User: The target is a lysozyme inhibitor LprI-like N-terminal domain-containing protein: MHHQPWIFGLAVTLLLGVGGGSSAARAAPLDCSHIELSEQVDRCAQQDKERADNALNQSYQALLERVHNLYPRSLLQEQEYLGKLKNAQRAWIKYRDSTCVLEAFEVAPGKPAHVTLINRCVTRLSNERSRYLEQLLPQ

The starting binder is a nanobody: EVQLVESGGGLVQTGGSLRLSCTASGSIPSFNVMGWYRQVPGTQYELVAGIRSSGSTKYEDSVKGRFTISRDNAKNTLYLQMNSLKPEDTGMYYCAGWNVKQGEDSWGQGTQVTVSS

Where do they meet?

Advisor: The nanobody sits on a helical surface of the target. All structures and outcomes here are computed predictions, not measurements. Numbering runs sequentially along each chain, without an antibody scheme.

In CDR3, Trp98 lies against the target's Tyr60, Lys86, Gln89 and Arg90, while Asp105 forms salt bridges with that lysine and arginine. CDR2 makes polar contacts with the target's Gln61, Glu65, His68 and Glu78. CDR1 reaches target Asn57 and Leu64, and the framework meets target Leu75 and Gln79.

User: Each trial is compared with the parent, the best design so far. How does V33L + G103F fare?

Advisor: It scores below the parent. The binder's Val33 rests on target Leu64, and the backbone of Gly103 hydrogen-bonds to target Arg90. Both replacements add bulk, but the variant cannot be placed reliably, so neither can be singled out.

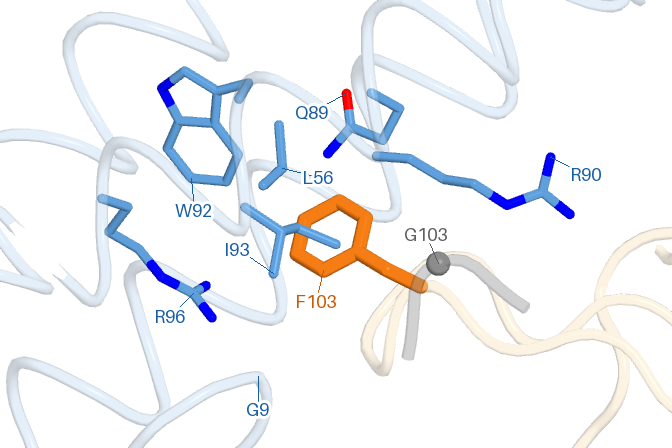
G103F overlaid on the parent's pose, with the old residue gray, the new one orange, and target residues including Gln89, Arg90 and Ile93 blue. In every panel, a dashed line is a polar contact in that particular model; the discussion ignores those that don't recur across predictions.

User: What about Q102D?

Advisor: This scores below the parent. The binder's Gln102 only grazes target Ile93. Aspartate is shorter and negatively charged, but its position is uncertain, and so faint an original contact does not explain the result.

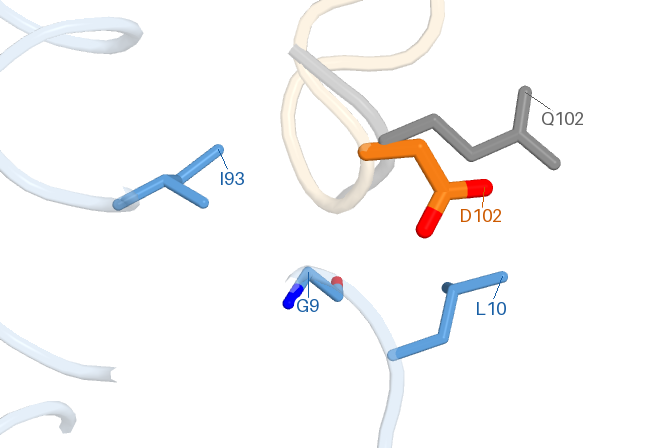
Q102D on the parent's pose, with target Gly9, Leu10 and Ile93.

User: And K58N + W98Y?

Advisor: The pair scores below the parent. The binder's Lys58 lies along target His68, Leu75 and Glu78, forming a salt bridge with the glutamate and a hydrogen bond to the backbone of target Tyr71. Trp98 adds a hydrogen bond with target Tyr60 to its broad packing. Two well-connected residues shrink together, and no dependable pose shows which matters.

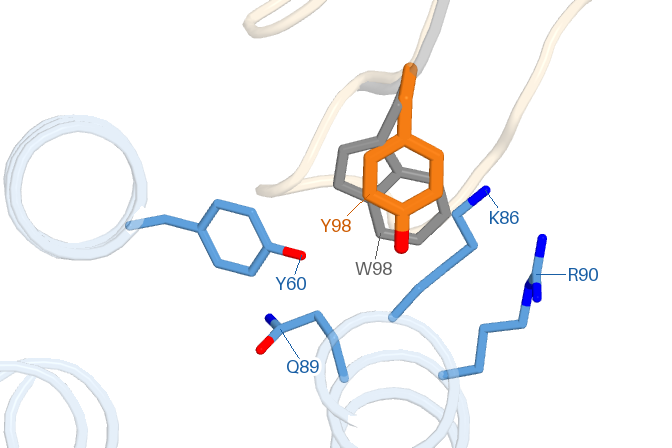
W98Y on the parent's pose, among target Tyr60, Lys86, Gln89 and Arg90.

User: What happens with N32V + W98Y?

Advisor: It also scores below the parent. Valine cannot reproduce a side-chain hydrogen bond like that from the binder's Asn32 to target Asn57, and tyrosine offers less ring surface than tryptophan. Either could contribute, though the new contacts are unresolved.

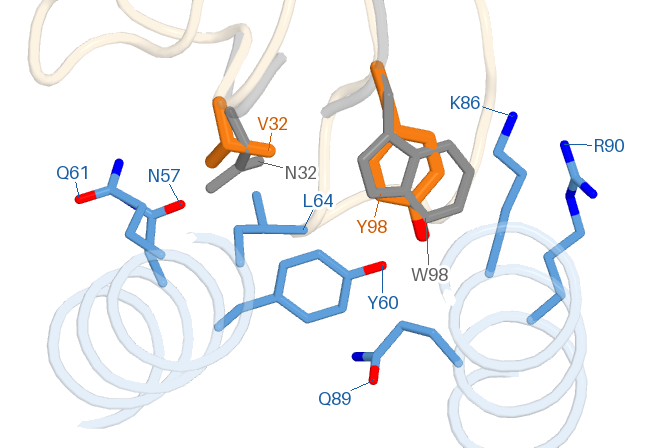
N32V + W98Y on the parent's pose, with target Asn57, Tyr60, Lys86 and Arg90.

User: How does K101D + E104Y do?

Advisor: The variant scores below the parent. The binder's Lys101 brushes target Asp53, Asn54 and Ile93, while Glu104 has no consistent partner. An aspartate near target Asp53 might be repelled, but that is only an inference without a trustworthy pose or separate replacements.

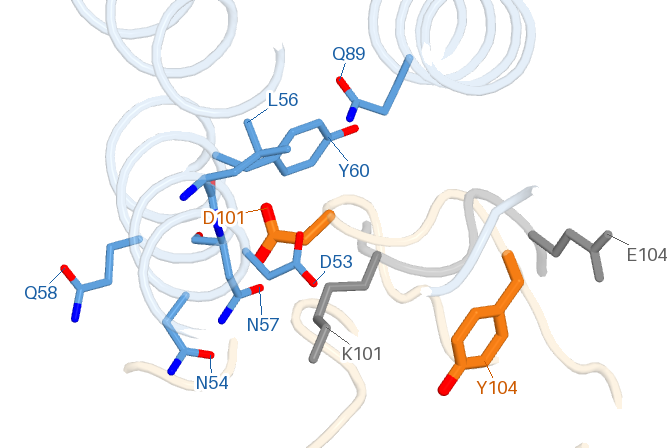
K101D + E104Y on the parent's pose, with target Asp53, Asn54 and Asn57.

User: What does G103F do alone?

Advisor: It scores below the parent, so this replacement is unfavorable even without V33L. Glycine permits backbone shapes that other residues resist. Phenylalanine may crowd the loop or disturb its hydrogen bond to target Arg90, although its placement is uncertain.

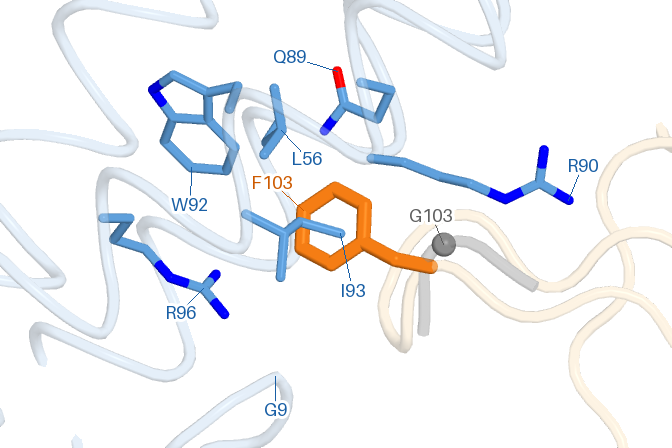
G103F on the parent's pose, near target Arg90, Trp92 and Ile93.

User: And T57K + V100S?

Advisor: Together they score below the parent. The binder's Thr57 hardly reaches target His68, whereas Val100 nestles against target Asn57, Tyr60 and Gln89. Serine would supply less nonpolar surface there, but no clear pose emerges, and the added lysine could also be responsible.

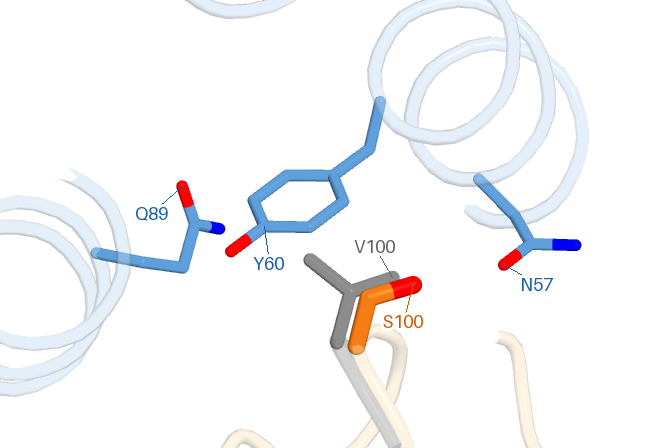
V100S on the parent's pose, beside target Asn57, Tyr60 and Gln89.

User: What comes of N32V + G103F?

Advisor: This combination scores below the parent. It alters the binder residues that hydrogen-bond to target Asn57 and Arg90, and leaves the docking uncertain. Since G103F is unfavorable alone, the trial says little about Val32.

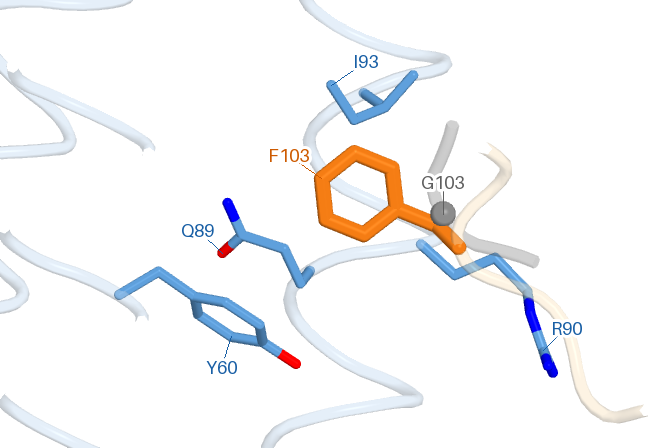
G103F with target Tyr60, Gln89, Arg90 and Ile93.

User: How about N32F + Q102L?

Advisor: That scores below the parent too. Two binder amides become hydrophobic, and phenylalanine has no group to take over the hydrogen bond to target Asn57. This is a plausible cost, but the new arrangement is unreliable and Leu102 is not tested separately.

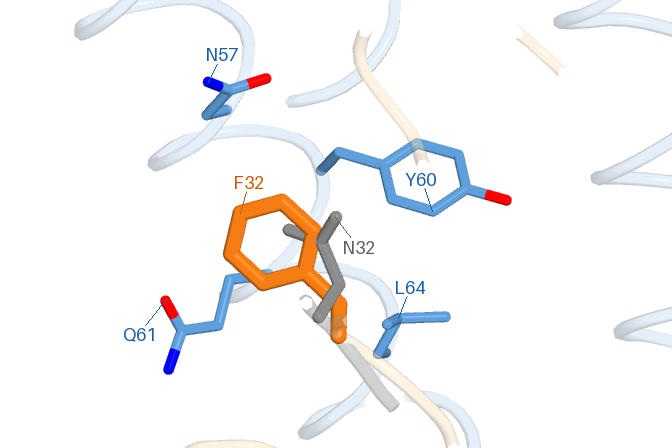
N32F with target Asn57, Tyr60, Gln61 and Leu64.

User: What is the result for V100N?

Advisor: Asparagine scores below the parent's valine. The variant has no well-defined pose, but both polar replacements at this binder position fit the idea that the ring of target Tyr60 prefers a nonpolar neighbor.

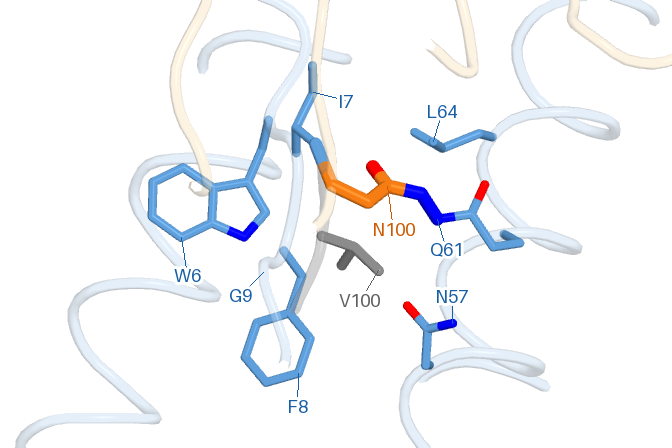
V100N with target residues including Trp6, Phe8, Asn57 and Gln61.

User: And S54Y + W98M?

Advisor: The result scores below the parent. The binder's Ser54 hydrogen-bonds to target Glu65, and tyrosine would put its hydroxyl much farther out. Methionine lacks both the flat ring and the hydrogen-bond donor of Trp98. With the new contacts unknown, either may be at fault.

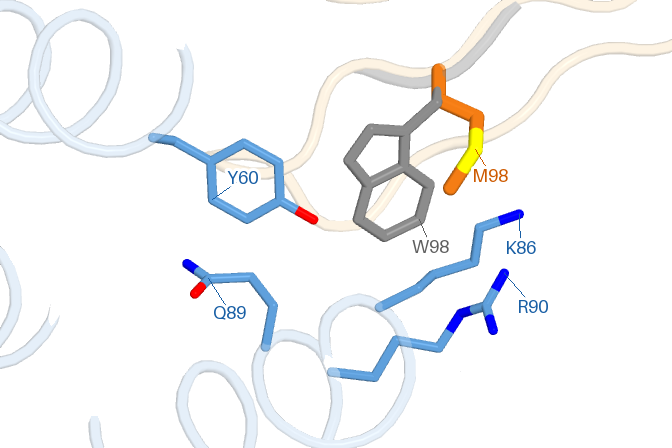
W98M on the parent's pose, among target Tyr60, Lys86, Gln89 and Arg90.

User: Where does S54L + W98Y land?

Advisor: It scores below the parent, which is still the starting design. Leucine removes the hydroxyl facing target Glu65, while tyrosine changes the ring facing target Tyr60. The modelled complex is too uncertain to separate their effects.

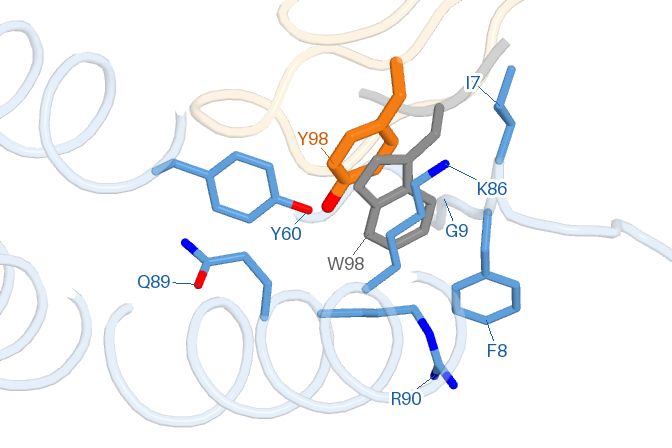
W98Y with target residues including Tyr60, Lys86, Gln89 and Arg90.

User: What does K58N do alone?

Advisor: It scores far above the parent and is carried forward. The binder's Asn58 still touches target Leu75 and exchanges the salt bridge to target Glu78 for a hydrogen bond, giving up contact with target His68 and Tyr71. Meanwhile, the binder's Arg52 gains a salt bridge to target Glu65.

A shorter, neutral neighbor may leave that arginine freer to engage the acidic patch. Because K58N + W98Y scores below the starting design, this also points to Tyr98 as the liability in that pair.

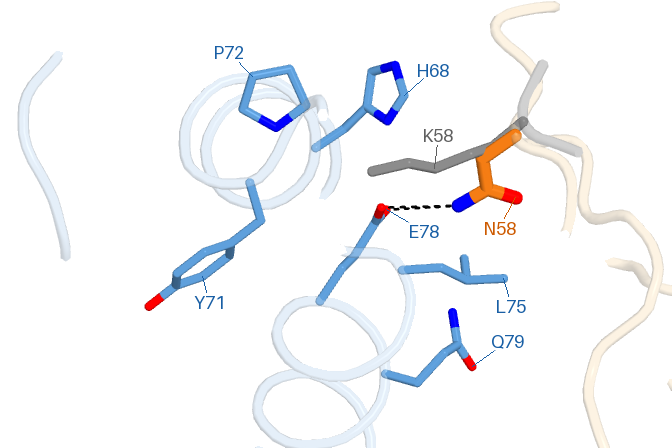
K58N with target His68, Tyr71, Leu75 and Glu78.

User: How does K101I + D105E compare?

Advisor: It scores below the new parent. In that parent, Lys101 lies against target Asp53 and Asn57 and hydrogen-bonds to Asn54. Ile101 instead touches target Asp53 and Leu56, with a backbone hydrogen bond to Arg96. The binder's Glu105 keeps the salt bridges to target Lys86 and Arg90.

The nanobody shifts, and Val100 gains a backbone hydrogen bond to target Gln89, but Val33, Leu47 and Arg52 lose their packing against target Leu64, Leu75 and His68, respectively. Those losses may outweigh the gains, whichever replacement causes them.

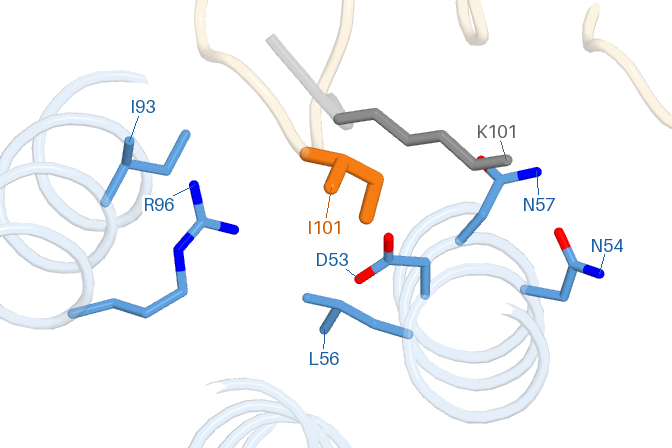
K101I with target Asp53, Asn54, Leu56 and Arg96.

User: What about S53T + K101R?

Advisor: This pair scores above the parent, and both replacements are kept. The binder's Thr53 rests against target Gln61, where serine makes a hydrogen bond. Arg101 preserves the hydrogen bond to target Asn54 and the contact with Asn57, but no longer leans on Asp53. Threonine's extra methyl or arginine's broad charged tip may fit better, though the contacts do not settle which.

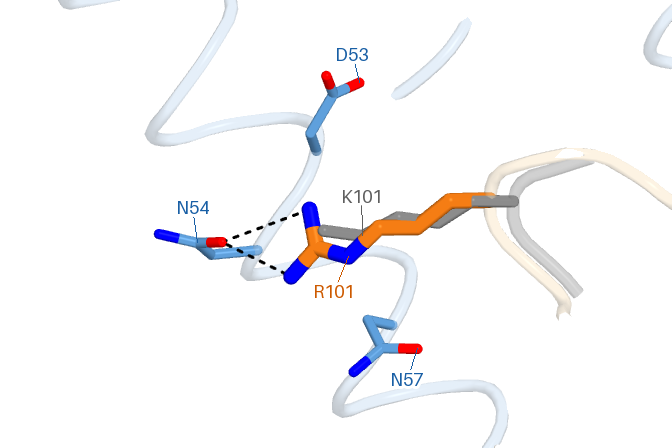
K101R with target Asp53, Asn54 and Asn57.

User: And R101S?

Advisor: Serine scores far below the parent. It loses arginine's hydrogen bond to target Asn54 and only skims target Asp53, Asn57, Ile93 and Arg96. As the pose moves, the binder's Val100 gains contact with target Asn57 and a backbone hydrogen bond to Gln89. However, the binder's Leu47 and Asn58 leave target Leu75, and Asn58 loses its bond to target Glu78. A long side chain at 101 therefore seems to help orient the whole nanobody.

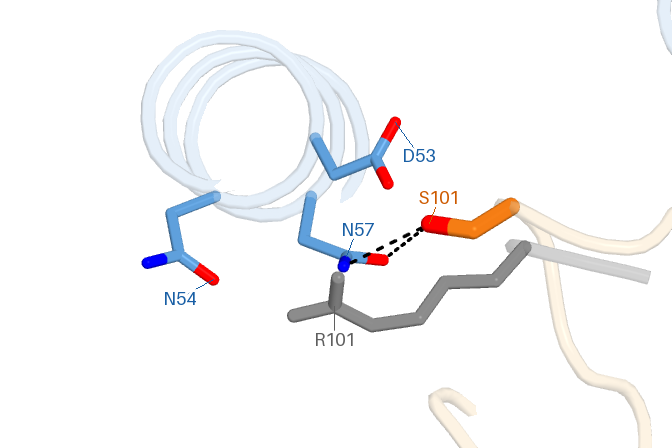
R101S with target Asp53, Asn54 and Asn57.

User: Which design is best overall?

Advisor: The one carrying S53T + K58N + K101R, which scores far above the start and has a confidently predicted interface: EVQLVESGGGLVQTGGSLRLSCTASGSIPSFNVMGWYRQVPGTQYELVAGIRTSGSTNYEDSVKGRFTISRDNAKNTLYLQMNSLKPEDTGMYYCAGWNVRQGEDSWGQGTQVTVSS

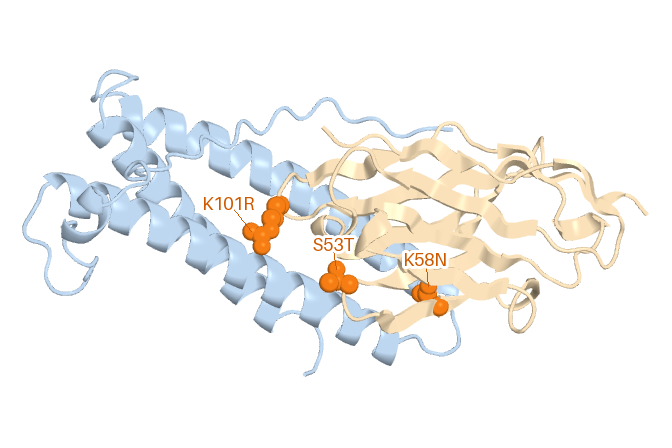
The whole final complex, with the target pale blue, the binder pale orange, and the side chains changed by S53T + K58N + K101R as orange spheres.

User: What does this target want from a binder?

Advisor: In CDR3, the predictions favor the large aromatic Trp98 and the compact, nonpolar Val100 against target Tyr60 and Gln89. They also favor a long, positively charged hydrogen-bond donor at 101 that reaches target Asn54. An acidic residue at 105 pairs with target Lys86 and Arg90.

In CDR2, the clearest preference is for neutral Asn58 over lysine, beside an Arg52 that bridges target Glu65 and Glu78. Small hydroxyl-bearing residues at 53, 54 and 56 meet target Gln61 and Glu65. The binder's Asn32 bonds to target Asn57, while Val33 and Leu47 cover target Leu64 and Leu75, although no trial isolates these supporting roles.

The predictions argue against serine at 101, asparagine at 100, aspartate at 102, phenylalanine in place of Gly103, and tyrosine in place of Trp98.